# Binding the strands and loops of a cupin domain

A tryptophan on one of the target's strands offers a binder a broad aromatic surface, set beside glycine-containing loops, a proline and several charged side chains. The target is a cupin type-2 domain-containing protein from the Terrabacteria group, and the binder is a helical miniprotein of 64 residues.

Target sequence: MPIEVRRFGVGFRRPEGPPGTHGLTGQVIHSDGRGVVSELAFSRGGAIAPHDNPNTTWFCVIEGGGWVLVGDERRRVAAGEAVLWPAGVTHAAWTDHGEMRAIVVEFAGADDAGPPAILEGAGRRLGPGASARPVRGEGRLAERPVDPDRLDRTSGEPL

Starting binder: SNRRYAKSMIKFLKRELKVGDYTPEEAAKIRNLIEELEKAVESGDEEGAEELFKVFIELMRSLD

All structures and binding outcomes here come from computation, not from measurement.

The binder faces the site with helices 1 and 3. Every swap is in the binder, and each variant is compared with the parent sequence, meaning the best design up to that point.

## 1. R4K

R4, on helix 1, forms a salt bridge with target D52. Is predicted binding to the target enhanced by the R4K variant?

Result: Yes, enhanced. Lysine keeps the salt bridge and adds a hydrogen bond to the backbone of target G88. Its compact charged tip may reach both partners more easily than arginine's broad one. R4K enters the parent sequence.

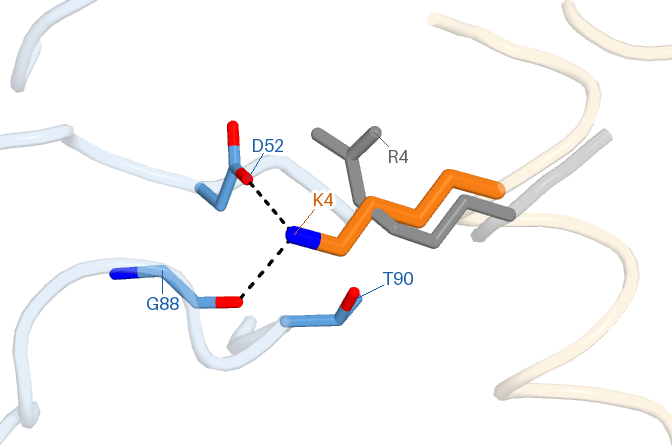
R4K with target D52, G88 and T90, showing the old side chain in gray, the new one in orange and target residues in blue. Only one of the repeated predictions is pictured each time, with dashes for its possible hydrogen bonds; the text follows the consensus of the predictions, so the two can differ.

## 2. F12W/I57M/L63S

F12, on helix 1, lies against target L69, D72, E73 and R74. I57, on helix 3, rests on target A47 and W94, while L63, in the tail, only grazes target R74. Does F12W/I57M/L63S weaken or strengthen the modelled association with the target?

Result: It weakens it greatly. The variant cannot be placed on the target with confidence, so its contacts are unknown. Tryptophan might be too large for the space, or serine might loosen the binder's end, but no single swap can be blamed. The parent sequence stays.

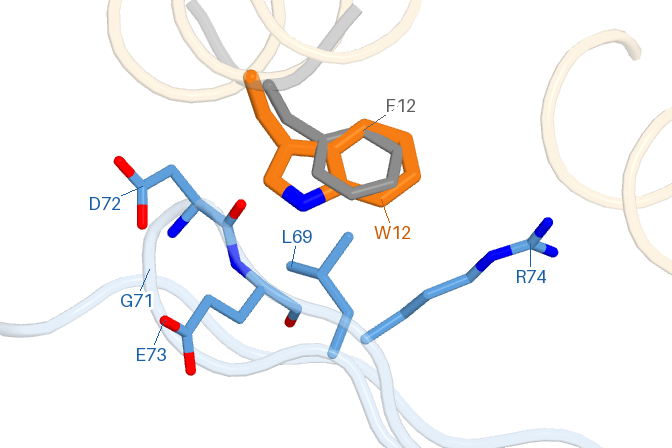
F12W laid onto the parent sequence's pose, with target L69, G71, D72, E73 and R74.

## 3. R15K

R15, on helix 1, makes only faint contact with target D72 and E73. Which label fits the predicted effect of R15K: beneficial, detrimental or neutral?

Result: Beneficial. K15 settles against target D72 and forms a salt bridge with it. The charge is unchanged, so the gain probably comes from placing it better beside this acidic loop. R15K is carried forward.

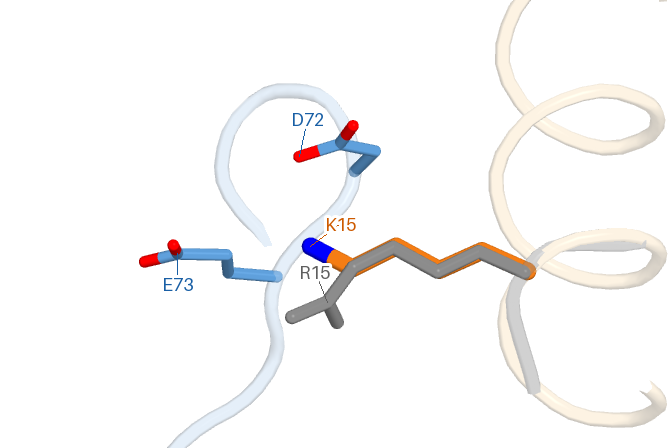
R15K with target D72 and E73.

## 4. D64S

D64, the binder's last residue, touches and hydrogen-bonds to target W67 and forms a salt bridge with target R74. It also sits near the like charge of target D96. How does D64S change predicted affinity?

Result: It probably leaves it unchanged. Serine retains only the contact with target W67. Relief from charge repulsion may offset the lost bonds, or those bonds may be worth little at a chain end. The swap is not adopted here.

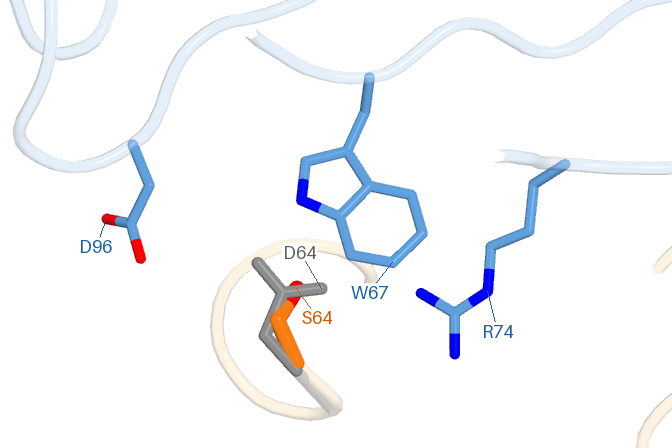
D64S with target W67, R74 and D96.

## 5. D64M

The parent sequence still has D64, bonded to target W67 and R74 and close to target D96. Does D64M sacrifice predicted binding strength?

Result: Yes, strength is sacrificed. Methionine leans on target W67 and D96 without making either polar bond. Serine gives up the same bonds at no apparent cost, so the likelier problem is a long, nonpolar side chain in a charged neighborhood. D64 remains.

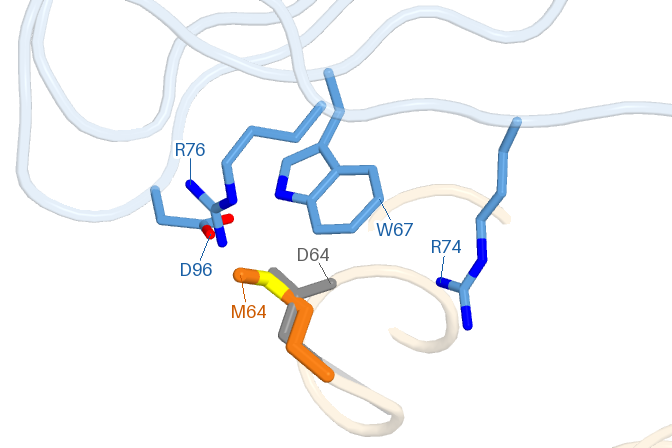
D64M with target W67, R74, R76 and D96.

## 6. I57M

I57 sets its branched side chain against target A47 and W94. Is computed binding enhanced by I57M on its own?

Result: No, diminished. Methionine reaches further, adding target A49, P50 and A92. Binder F56 meets target P50, and binder K15 and E16 gain salt bridges to target E73 and R74. However, binder R61 loses its hydrogen bonds to the backbone of target G46 and T95, and K15 no longer rests on target D72. The longer side chain may shift the binder enough to cost more than it gains. I57 stays.

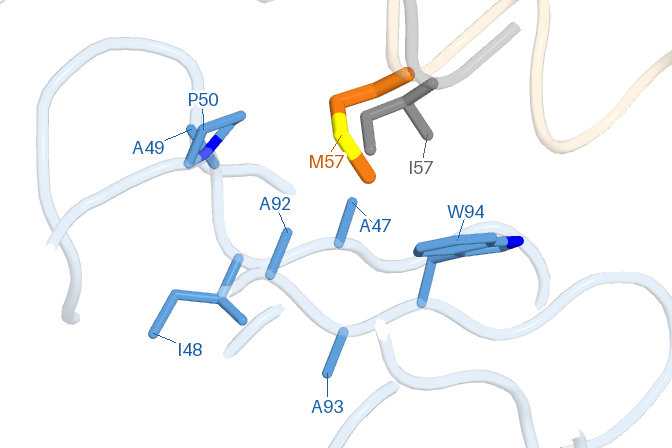
I57M with target A47, A49, P50, A92 and W94.

## 7. R61A

R61, late in helix 3, lies along target G45 and hydrogen-bonds to the backbone of target G45, G46 and T95. Does R61A weaken or strengthen the predicted association?

Result: It weakens it sharply. Alanine merely brushes target W94 and D96. A methyl group can neither reach the loop backbone nor bond to it, which probably removes an anchor for this end of the helix. The swap is dropped.

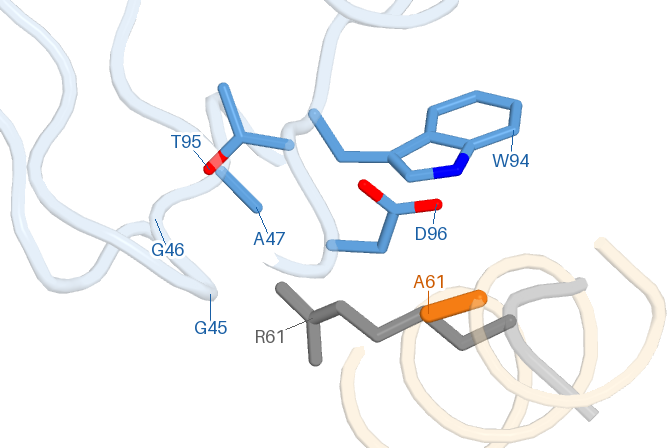
R61A with target G45, G46, W94, T95 and D96.

## 8. K4R/L63F

K4 links target D52 with the backbone of target G88, and L63 is only just in reach of target R74. Is K4R/L63F expected to be beneficial, detrimental or neutral?

Result: Strongly detrimental. Arginine keeps the salt bridge but loses the bond to target G88, undoing the gain of variant 1. F63 makes no more contact than leucine does. The reversal probably accounts for part of the drop, but the contacts do not explain its full size, and the phenylalanine's share is unknown. Neither swap is kept.

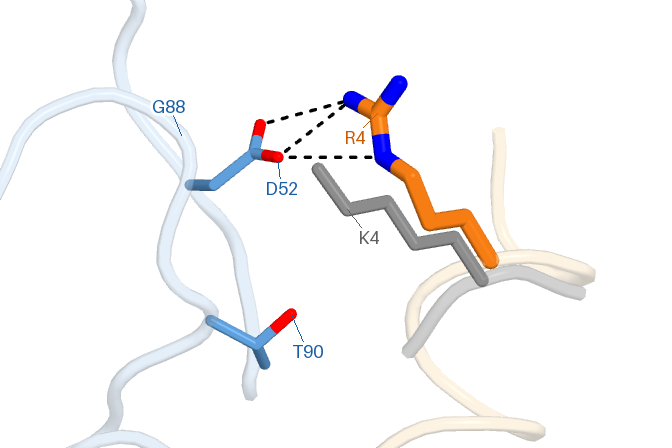
K4R with target D52, G88 and T90.

## 9. F12A/D64S

F12 covers target L69 and the stretch from D72 to R74, while D64 bonds to target W67 and R74. How does F12A/D64S change modelled affinity?

Result: It probably lowers it a great deal. A12 touches only target D72, and S64 only target W67. A new salt bridge from binder E16 to target R74 does not compensate. Since D64S alone is neutral in this parent sequence, the likely cause is losing the ring that buries target L69 and the nonpolar stems of its charged neighbors. The parent sequence is unchanged.

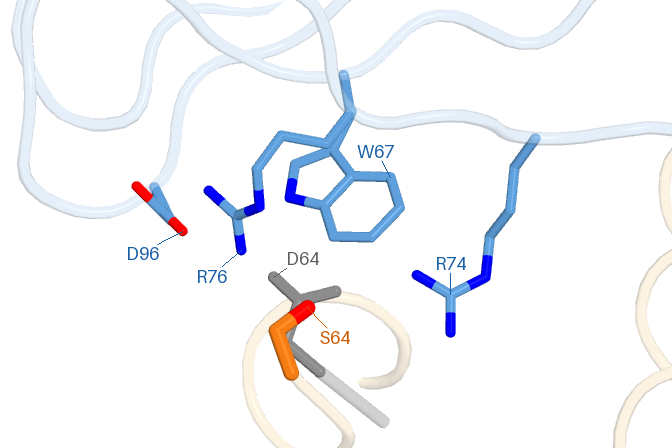
D64S with target W67, R74, R76 and D96.

## 10. R61Y

R61 holds the backbone of target G45, G46 and T95 through hydrogen bonds. Does R61Y sacrifice computed binding strength?

Result: Yes, and heavily. Tyrosine loses the bond to target G46, yet still bonds to target G45 and T95 and lies against target G45, W94 and D96. On helix 1, S8 gains a hydrogen bond to the backbone of target G71, K11 pairs with target D72, and K15 pairs with target E73 while no longer resting on D72. These contacts do not explain so large a loss, though a rigid ring may fit poorly between the loops. R61 is retained.

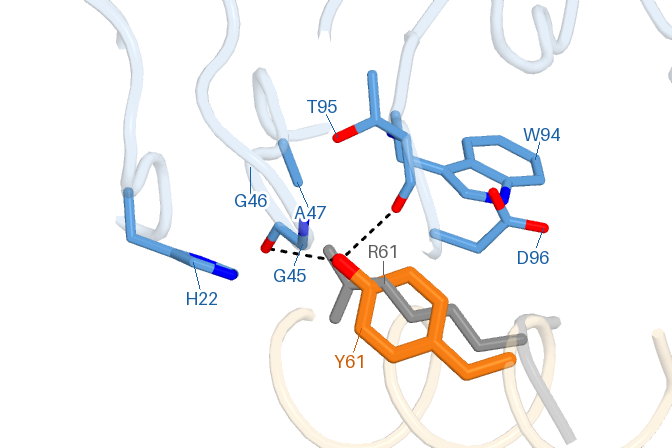
R61Y with target G45, G46, W94, T95 and D96.

## 11. S8T/R61Q/D64S

S8, on helix 1, touches and hydrogen-bonds to target T90. R61 bonds to the backbone of target G45, G46 and T95, and D64 to target W67 and R74. Is predicted binding enhanced by S8T/R61Q/D64S?

Result: Yes, enhanced. T8 keeps the hydrogen bond and also meets target G71. Q61 bonds to the backbone of target G45 and T95 and rests on target G45 and W94, while S64 touches target D96. Binder K11, K15 and E16 gain salt bridges to target D72, E73 and R74, respectively, although K15 stops resting on D72 and binder I57 leaves target W94.

Glutamine makes the same backbone bonds as tyrosine, so its slimmer, flexible shape may be what suits the spot. No swap can take the credit alone, and all three are carried forward.

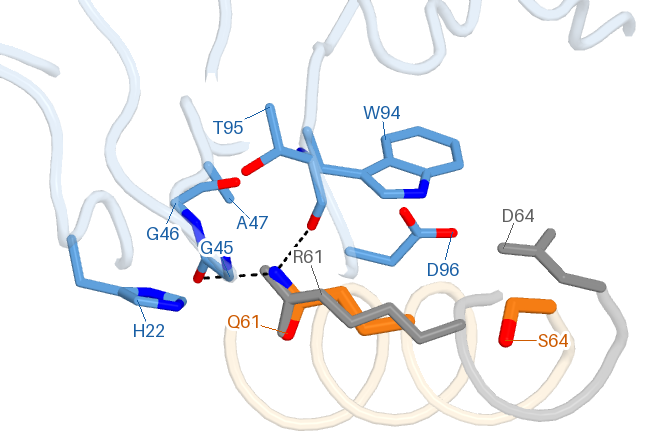
R61Q and D64S with target G45, G46, W94, T95 and D96.

## 12. M9F

M9, on helix 1, sits against target P50. Does M9F weaken or strengthen the expected association?

Result: It weakens it. Phenylalanine touches target L69 as well as P50, and binder K15 and I57 return to target D72 and W94. But binder T8 loses its hydrogen bond to target T90, and K15 its salt bridge to target E73. The ring may be too bulky for helix 1 to seat well. M9 stays.

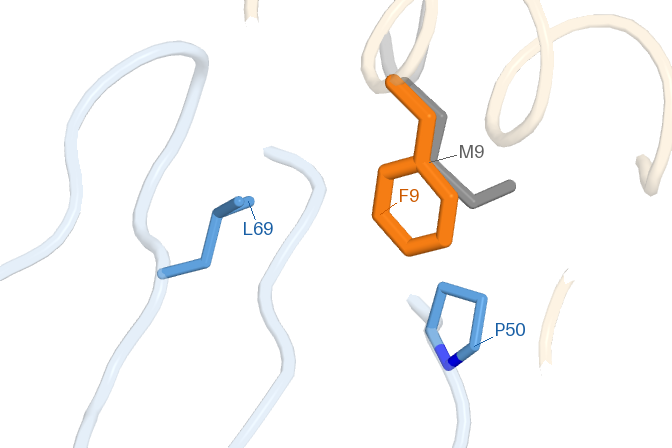
M9F with target P50 and L69.

## 13. I57M

In the current parent sequence, which has Q61, I57 contacts target A47 and P50. Is I57M predicted to be beneficial, detrimental or neutral here?

Result: Neutral. Methionine again spreads over target A47, A49, P50, A92 and W94. Binder S64 gains a hydrogen bond to target W94, while binder F53 leaves target P50. Unlike in variant 6, position 61 keeps its backbone bonds, which may be why the swap is now tolerated. It is not adopted.

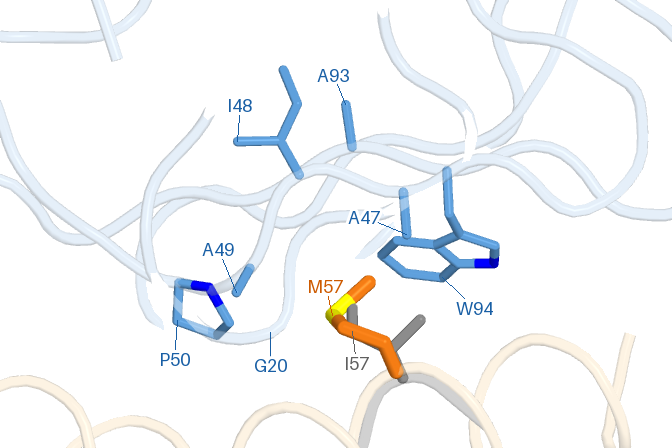
I57M with target A47, A49, P50 and W94.

## 14. K54G

K54, on helix 3, rests against target G20. How does K54G change computed affinity?

Result: It probably leaves it unchanged. Glycine makes no lasting contact with the target, which suggests that lysine's touch at the rim of the site contributes little. Glycine generally destabilizes helices, but no cost shows here. K54 remains.

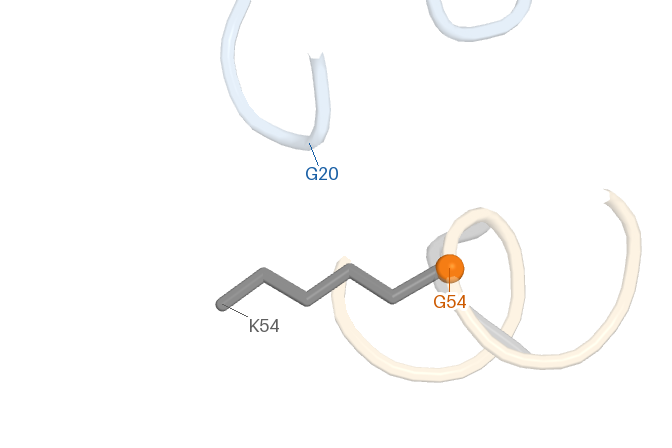
K54G with target G20.

## 15. K39A

K39, on helix 2, has no consistent contact with the target. Does K39A sacrifice predicted binding strength?

Result: No, strength is preserved. Alanine also stays clear of the target, and as a good helix former it probably leaves the fold intact. The parent sequence keeps K39.

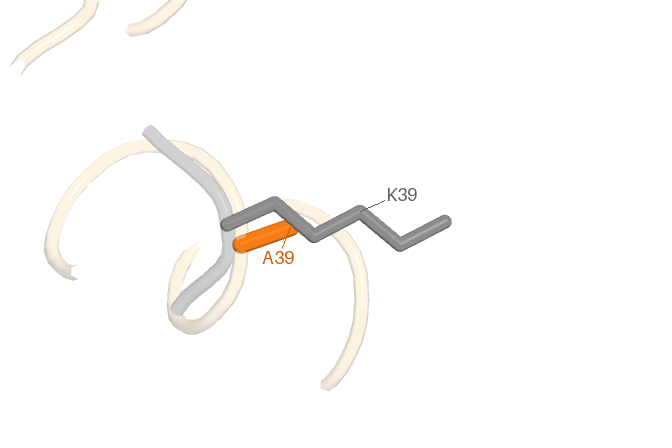
K39A, with no target residue near enough to be drawn.

## 16. Y5H/M9V

Y5, on helix 1, lies across target P50, H51, D52 and T90 and hydrogen-bonds to D52, including its backbone. M9 touches target P50. Is modelled binding enhanced by Y5H/M9V?

Result: Yes, enhanced. Histidine covers the same residues but hydrogen-bonds to target T90 instead of D52, and valine still meets target P50. Binder T8 gives up its bond to T90, and binder K15 settles on target D72 while losing its salt bridge to target E73.

M9F brings the same two losses, so they cannot by themselves explain its poorer showing. Smaller side chains may let helix 1 sit more snugly, though the separate effects of these swaps are unknown. Both enter the parent sequence.

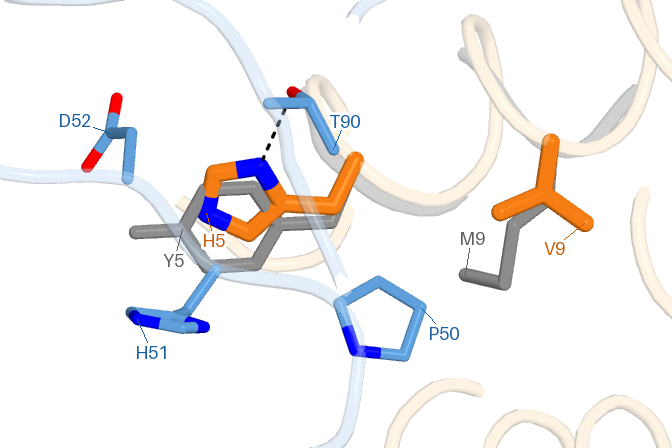
Y5H and M9V with target P50, H51, D52 and T90.

## 17. H5N

H5 spans target P50, H51, D52 and T90, with a hydrogen bond to T90. Does H5N weaken or strengthen the predicted association?

Result: It does neither. Asparagine keeps target H51 and the bond to T90 but lets go of P50 and D52. Binder T8 regains its bond to target T90, and binder I57 gains contact with target A49 and P50. These gains may balance the smaller footprint. H5 stays.

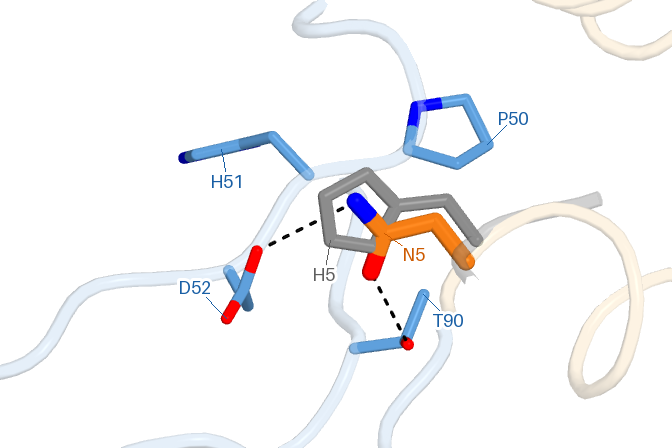
H5N with target P50, H51, D52 and T90.

## What this target wants from a binder

The best design is variant 16, carrying R4K/Y5H/S8T/M9V/R15K/R61Q/D64S. It is predicted to bind far better than the starting design, and its interface is modelled with confidence.

Final binder: SNRKHAKTVIKFLKKELKVGDYTPEEAAKIRNLIEELEKAVESGDEEGAEELFKVFIELMQSLS

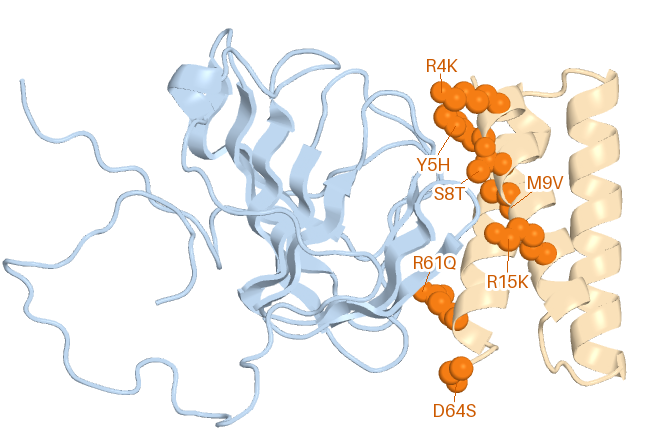
The whole final complex, with the target in pale blue, the binder in pale orange and side chains that differ from the start as orange spheres.

On helix 1, the predictions favor lysine over arginine at position 4, facing target D52 and G88, and at position 15, facing target D72. They favor phenylalanine at 12, over target L69, D72 and R74, with binder K11 and E16 adding salt bridges to the latter two. Near target P50 and T90, modest sizes do well: histidine or asparagine at 5, threonine at 8 and valine at 9, although the last two are tested only alongside other swaps.

On helix 3, binder F53, F56, I57 and M60 cover the nonpolar surface of target A47, P50, L69 and W94. Position 61 appears to need a flexible polar side chain, glutamine or arginine, that reaches the backbone of target G45 and T95. Serine or aspartate serves at 64, and positions 39 and 54 tolerate the small residues tried.

The predictions argue against alanine at 12 or 61, a bulky ring at 9 or 61, and methionine at 64. Methionine at 57 is neutral at best, a reminder that touching more of this target does not necessarily improve predicted binding.